# An antibody Fv against a YceI-like protein from Roseivirga

The surface this Fv covers is made of strands, a loop and a short helical segment of a lipid/polyisoprenoid-binding YceI-like domain-containing protein from Roseivirga. The light chain lies over a largely hydrophobic patch, while the heavy chain meets a mixture of charged and nonpolar side chains.

Target sequence: MKSSNTSLKVILTLVMLSFAVSCGSGNSESSNSDRPFNPVGKWEYKVTTDVSYGEIDISKSGNTFKAVMTTEVFGTLDLMNLKIEENVLTADLDVGGTPAIIKCEFDGDDFTGAVVAGETTFPMVGQRAGD

Starting design: VH: EVQLQQSGPELVKPGASVKMSCKASGYTFTRHSMHWVKQKPGQGLEWIGYIDPDDGETKYNEKFKGKATLTSDKSSSTAYMELSSLTSEDSAVYYCARNNPFDYWGQGTLVTVSA VL: DIVMTQSPATLSVTPGDRVSLSCRASQSILFFLHWYRQKSHESPRLLIKYAKILESGIPSRFSGSGSGSDFTLSINSVEPEDVGVYYCQNSLGGLITFGSGTKLEIK

Folding the sequences together gives this model.
Amino acid sequence: MKSSNTSLKVILTLVMLSFAVSCGSGNSESSNSDRPFNPVGKWEYKVTTDVSYGEIDISKSGNTFKAVMTTEVFGTLDLMNLKIEENVLTADLDVGGTPAIIKCEFDGDDFTGAVVAGETTFPMVGQRAGD
Amino acid sequence: EVQLQQSGPELVKPGASVKMSCKASGYTFTRHSMHWVKQKPGQGLEWIGYIDPDDGETKYNEKFKGKATLTSDKSSSTAYMELSSLTSEDSAVYYCARNNPFDYWGQGTLVTVSA
Amino acid sequence: DIVMTQSPATLSVTPGDRVSLSCRASQSILFFLHWYRQKSHESPRLLIKYAKILESGIPSRFSGSGSGSDFTLSINSVEPEDVGVYYCQNSLGGLITFGSGTKLEIK
Repeated sequence: MKSSNTSLKVILTLVMLSFAVSCGSGNSESSNSDRPFNPVGKWEYKVTTDVSYGEIDISKSGNTFKAVMTTEVFGTLDLMNLKIEENVLTADLDVGGTPAIIKCEFDGDDFTGAVVAGETTFPMVGQRAGD
Repeated sequence: EVQLQQSGPELVKPGASVKMSCKASGYTFTRHSMHWVKQKPGQGLEWIGYIDPDDGETKYNEKFKGKATLTSDKSSSTAYMELSSLTSEDSAVYYCARNNPFDYWGQGTLVTVSA
Repeated sequence: DIVMTQSPATLSVTPGDRVSLSCRASQSILFFLHWYRQKSHESPRLLIKYAKILESGIPSRFSGSGSGSDFTLSINSVEPEDVGVYYCQNSLGGLITFGSGTKLEIK
């Protein structure tokens, strides 16, 4: 897990904030931030320990989210048992035959997260993909 | 095509420092880590550390902390390694290598430390 | 640190032989094991990544197997160009360690 400093855990919550940090600009962090967080779209990620890049494509049909993770080595992985509650995504992955869990904590157009396989954690950071 | 071009051989005296370069081409420099690997003559491979050119973050093998310093320059797509306080134990070929696992390697820079 | 132990240290073979090179990690590294070949006076070359995935441009006679702590590189019919030193590499946890190498010779 790569952190710029110590293992200090900093979680930023955007859009519908119950935290005081963002009330300086009204109730929003972005130009339309009064709306609930919407994770739908494409996100670019980096696994910081390996400096490995990919994309997570989150879509919604009805009340159901789906997500697909594109990796440099293991191709395209489906996020199974996907849950997105508030600003947190969790899911199961099969990485080359190894079961893993992913957790992403979104903060506006950014997220921090990790993939956990066995006892090993692979930290990752991400941002909403540009045009 | 991906290429890593390293600076030429160095003959240096004990106690001096040397700074070598690894110029990358054929790919987006900031999207791939750059690693450095030591190989003493006739011996195996030893990982020194890496730099992430996107944000300048580094990680070192504990054996090389204080010995090696990794930097990079986005504008020239070049990674650098400086070795300080050289001794005969530092005589080796030093490779730069892209990513982990290392999919592309430079040709190596020979450092010879001689009194 | 995770220690990577390669065996044998030297392997002398005849062209056409099937060979297997062993790499063992001192603790589980899942599938985070990679193989390189270094020919005399050349840089190492990635052969196999993540235990089993053949790198682009590597001949299909090379294959990898194993997971956890025991890994094997196989060459199903050795060719003269395969002479060199083979290294395994652990990449789990952001620390990188290499095995001591297996020298493959033709004879």

Every structure and binding outcome described here is computed rather than measured. Residues are numbered sequentially along each chain, not by an antibody scheme.

## 1. Heavy-chain E57->D / light-chain F31->N

Heavy-chain E57 has no steady contact, while light-chain F31 rests against target F74, V95 and T98. Built from the starting design, this candidate is predicted to be the weaker binder. It has no reliable pose. Losing the aromatic ring is a plausible cause, though the substitutions are not tested separately.

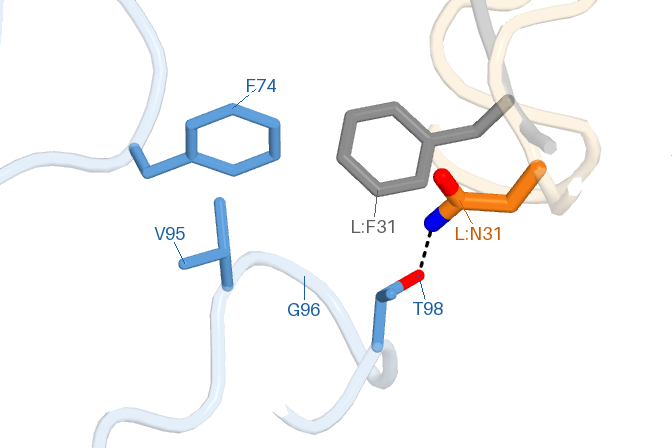
Light-chain F31->N beside target F74, V95 and T98, with the old side chain gray, the new one orange and target residues blue. Here and below, any dashes link polar atoms that lie close in one sampled model; the discussion ignores those that don't recur across predictions.

## 2. Light-chain L30->Y

L30, in CDR-L1, grazes target A117 and T120. Relative to the starting design, the candidate probably binds about the same, and it is not kept. The tyrosine lies against target G118 and E119, but the pose shifts and heavy-chain D55 loses its salt bridge to target K46. Gain and loss may cancel.

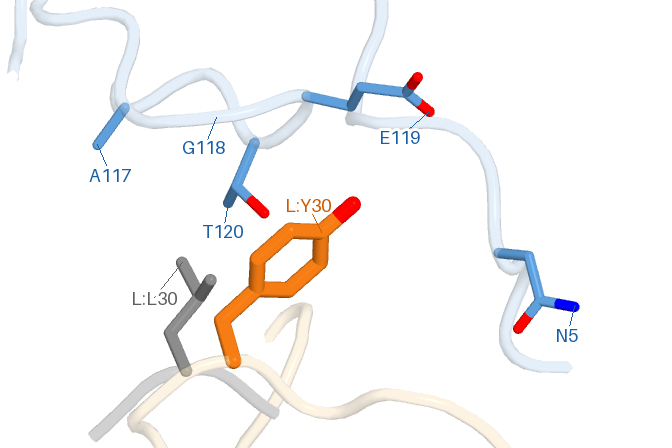
Light-chain L30->Y with target A117, G118, E119 and T120.

## 3. Heavy-chain D54->G

D54, in CDR-H2, lightly contacts target K46 and Y53. The binder bearing glycine is expected to engage the target less tightly than the starting design does. No dependable pose emerges, but removing a negative charge near the lysine may be the cost.

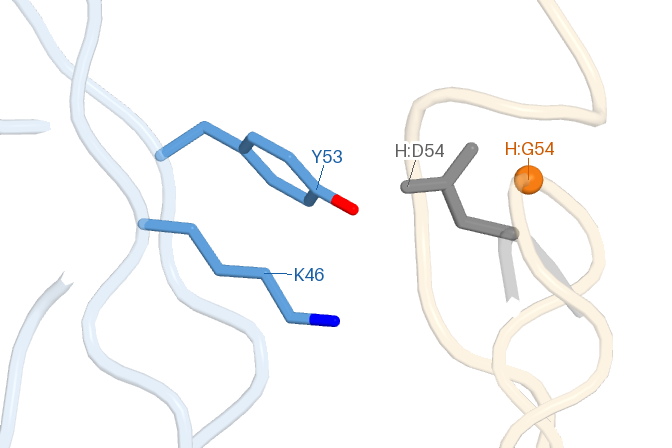
Heavy-chain D54->G with target K46 and Y53.

## 4. Heavy-chain N99->Y

N99, in CDR-H3, makes no consistent contact. With tyrosine, the modelled complex seems more tightly bound, and this becomes the best design so far. The ring only brushes target D50, too little to explain the gain.

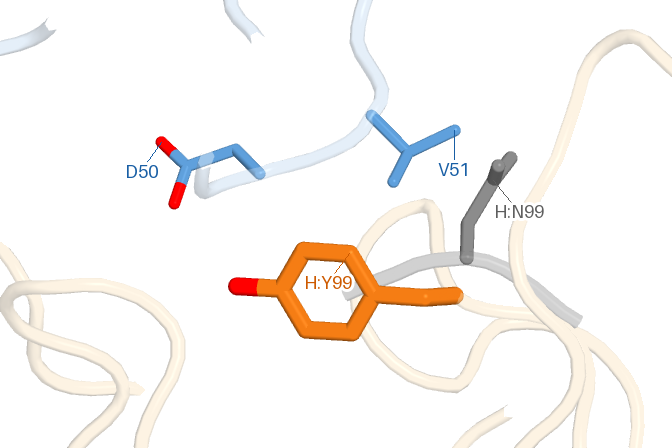
Heavy-chain N99->Y with target D50 and V51.

## 5. Heavy-chain H32->K

H32, in CDR-H1, just reaches target V51. The lysine candidate is predicted to be a stronger binder than the best design so far and is carried forward. K32 forms a salt bridge with target E72, probably because its long, positively charged side chain can reach this acidic loop residue.

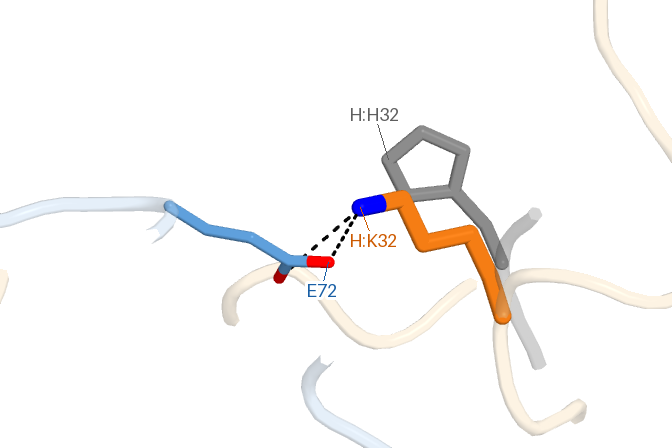
Heavy-chain H32->K with target E72.

## 6. Light-chain G93->D

G93, in CDR-L3, skims target T49 and F122. Relative to the best design so far, this candidate probably binds far worse. The aspartate makes only glancing contact with target T120 and T121, and light-chain L92 loses its packing against target F122. A carboxylate may be costly to desolvate beside that ring.

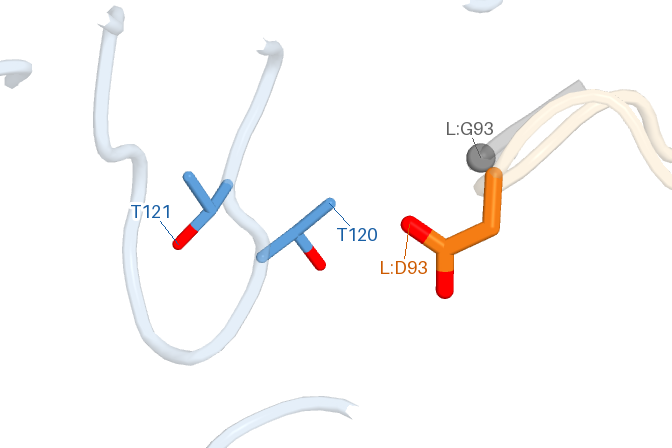
Light-chain G93->D with target T120 and T121.

## 7. Light-chain G93->L

The same glycine, at the edge of target T49 and F122, now becomes leucine. This binder is expected to engage the target more tightly than the best design so far, which it replaces. L93 settles against target T49, T120 and F122, apparently filling vacant space with nonpolar surface.

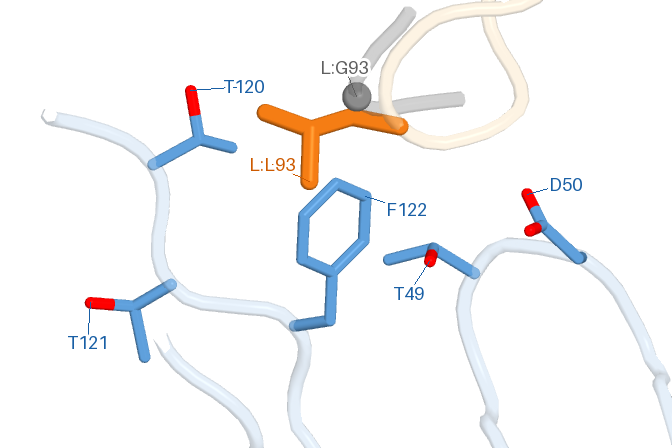
Light-chain G93->L with target T49, T120 and F122.

## 8. Heavy-chain D54->Y

At this stage D54 only grazes target Y53. With tyrosine, the modelled complex seems more loosely bound. The new ring likewise only grazes Y53, although heavy-chain Y50 gains packing against target V51. As with glycine, the missing charge near target K46 may matter.

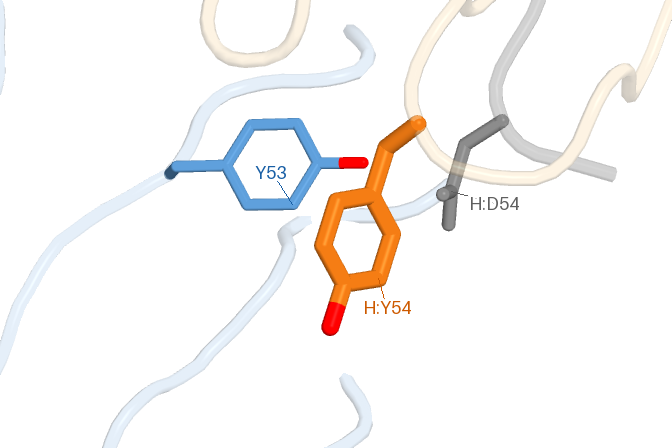
Heavy-chain D54->Y with target Y53.

## 9. Heavy-chain S33->Y / N100->R

S33, in CDR-H1, sits against target V51, and N100, in CDR-H3, brushes target E72. Built from the best design so far, the candidate is predicted to be much the weaker binder. Y33 keeps the V51 contact and R100 hydrogen-bonds to the backbone of target D50, but heavy-chain D52 loses its packing against V51. Crowding by either large side chain could be responsible.

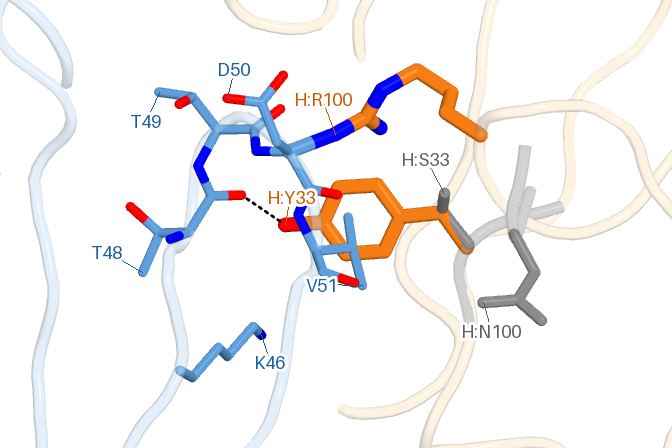
Heavy-chain S33->Y / N100->R with target K46, D50 and V51, the old binder laid onto the new pose.

## 10. Heavy-chain T30->D

T30, in CDR-H1, now has marginal contact with target Y53. Relative to the best design so far, the candidate probably binds about the same, so threonine stays. The aspartate's contact is equally marginal, suggesting a peripheral position.

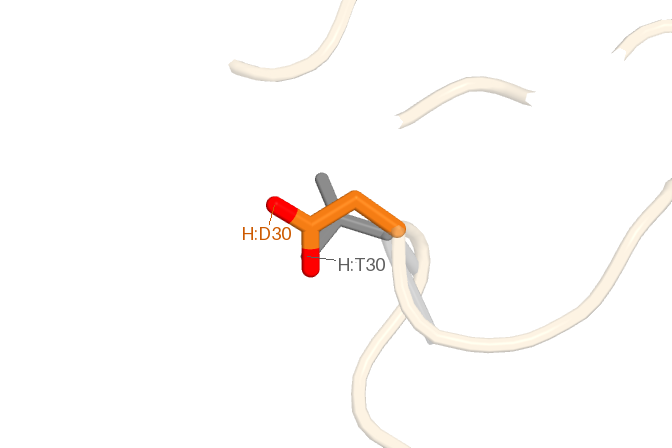
Heavy-chain T30->D, with no target residue close enough to be drawn.

## 11. Heavy-chain D52->E / D54->P

In CDR-H2, D52 forms a salt bridge with target K46 and lies against V51, while D54 skims target Y53. The binder bearing both substitutions is expected to engage the target far less tightly than the best design so far. E52 retains the packing but loses the bridge, and P54 has no steady contact. Glutamate may misplace the charge, or proline may distort the loop.

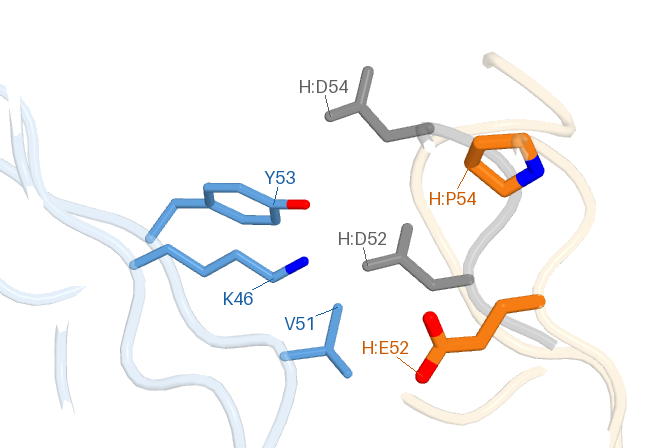
Heavy-chain D52->E / D54->P with target K46, V51 and Y53.

## 12. Light-chain L92->Y

L92, in CDR-L3, rests on target F122. With tyrosine, the modelled complex seems far more loosely bound. Y92 instead contacts target T120 and hydrogen-bonds to it, apparently a poor exchange for hydrophobic contact with the phenylalanine.

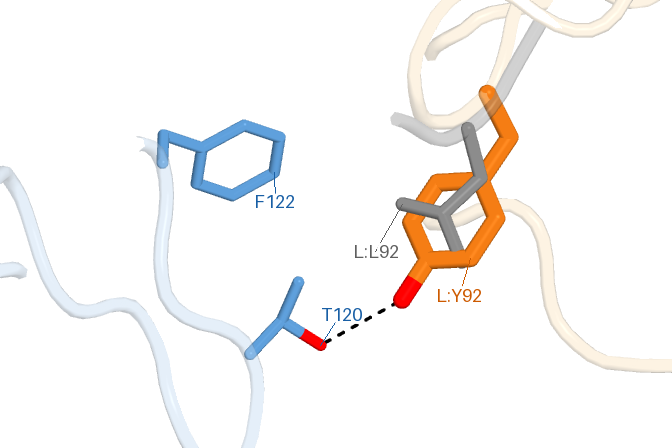
Light-chain L92->Y with target T120 and F122.

## 13. Heavy-chain S33->T

S33, which sits against target V51, gains a methyl group. The candidate is predicted to be a weaker binder than the best design so far. T33 still meets V51, so the contacts do not explain the loss, though a tight space would fit both this result and the candidate containing Y33.

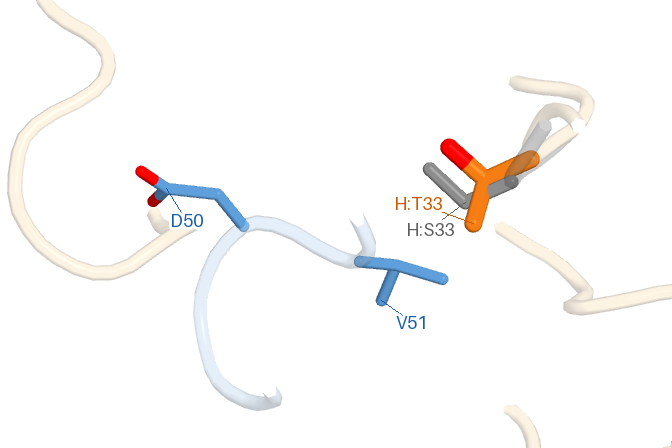
Heavy-chain S33->T with target D50 and V51.

## 14. Light-chain L93->R

L93 nestles against target T49, T120 and F122. Relative to the best design so far, the arginine candidate probably binds far worse. R93 keeps those contacts and even adds a hydrogen bond to the backbone of target T121. Together with the aspartate result, this suggests that burying either charge here is costly.

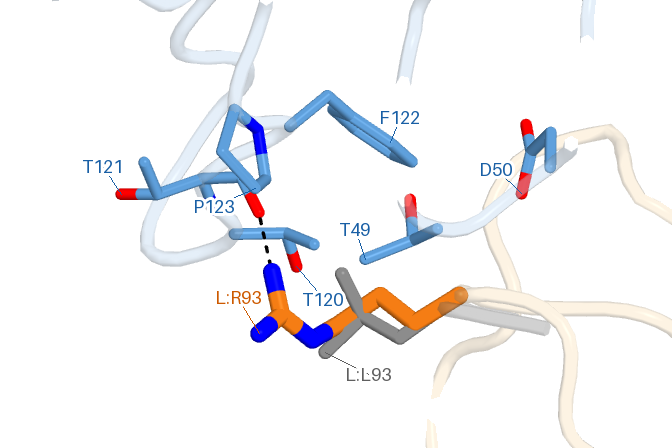
Light-chain L93->R with target T49, T120, T121 and F122.

## 15. Heavy-chain D55->Y / Y99->T

D55, in CDR-H2, now only just reaches target K46, and Y99 brushes target D50. The binder bearing this pair is expected to engage the target far less tightly than the best design so far. Neither new residue holds a contact. Reduced negative charge near K46 may contribute, but the two effects cannot be separated.

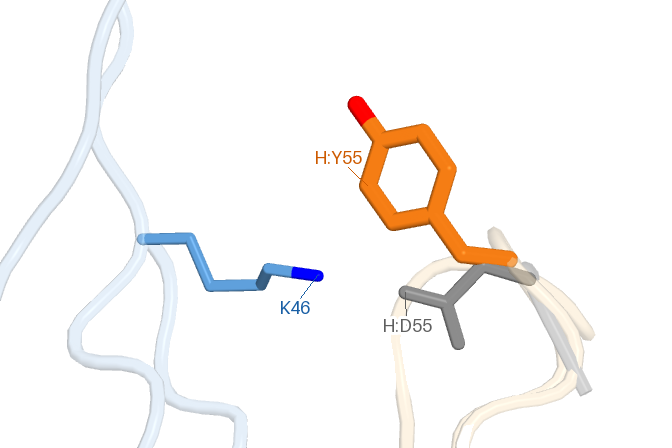
Heavy-chain D55->Y with target K46.

## 16. Heavy-chain Y99->N / P101->A

In CDR-H3, Y99 lightly contacts target D50 and P101 has no steady partner. With asparagine restored and alanine introduced, the modelled complex seems more tightly bound, and both are carried forward. Neither residue holds a contact itself, but heavy-chain N100 gains a hydrogen bond to the backbone of target T49, and heavy-chain D54 a salt bridge to target K46. Removing proline may let the loop settle differently, although that substitution is never tested alone.

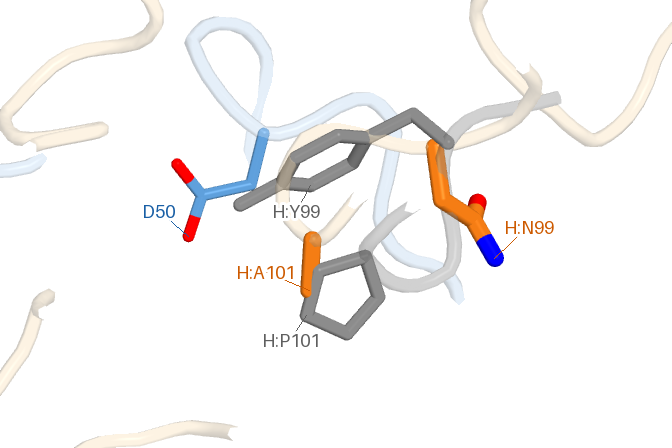
Heavy-chain Y99->N / P101->A with target D50.

## 17. Light-chain G94->S

G94, in CDR-L3, grazes target T49 and D50. Built from the best design so far, the candidate is predicted to be neither clearly stronger nor weaker, and glycine stays. S94 hydrogen-bonds to the backbone of target T49 while heavy-chain N100 loses its own bond there, probably an even trade.

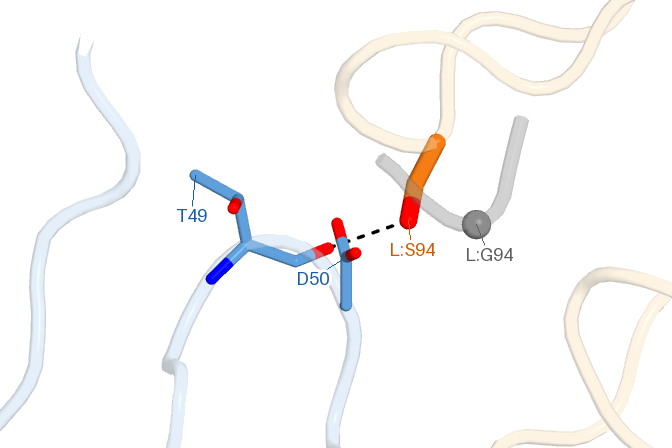
Light-chain G94->S with target T49 and D50.

## What the target wants from a binder

Candidate 16 is the best overall and is predicted to bind far better than the starting design, with a confidently modelled interface. Its net substitutions are heavy-chain H32->K / P101->A and light-chain G93->L.

Final design: VH: EVQLQQSGPELVKPGASVKMSCKASGYTFTRKSMHWVKQKPGQGLEWIGYIDPDDGETKYNEKFKGKATLTSDKSSSTAYMELSSLTSEDSAVYYCARNNAFDYWGQGTLVTVSA VL: DIVMTQSPATLSVTPGDRVSLSCRASQSILFFLHWYRQKSHESPRLLIKYAKILESGIPSRFSGSGSGSDFTLSINSVEPEDVGVYYCQNSLLGLITFGSGTKLEIK

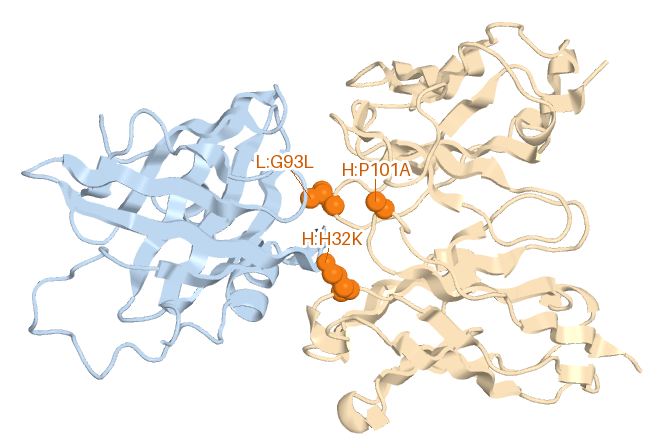
The final complex, with the target pale blue, the binder pale orange and side chains that differ from the start as orange spheres.

On the light chain, the predictions favor hydrophobic cover for the target's F74 and F122. Light-chain F31, Y50 and I53 surround F74, while L30, F32, L92 and L93 meet F122. Leucine fares best of the residues tried at 92 and 93.

On the heavy chain, they favor complementary charges: K32 for target E72, and aspartates at 52 and 54 for target K46. Heavy-chain R31 lies against target Y53, a small serine at 33 suits target V51, and a CDR-H3 carrying N99 and A101 presents N100 to the backbone of target T49.

The predictions argue against charge at light-chain 93, tyrosine at light-chain 92, extra bulk at heavy-chain 33 and loss of the CDR-H2 aspartates. An added hydrogen bond does not by itself improve predicted binding when it displaces an existing contact or brings a charge into the hydrophobic patch.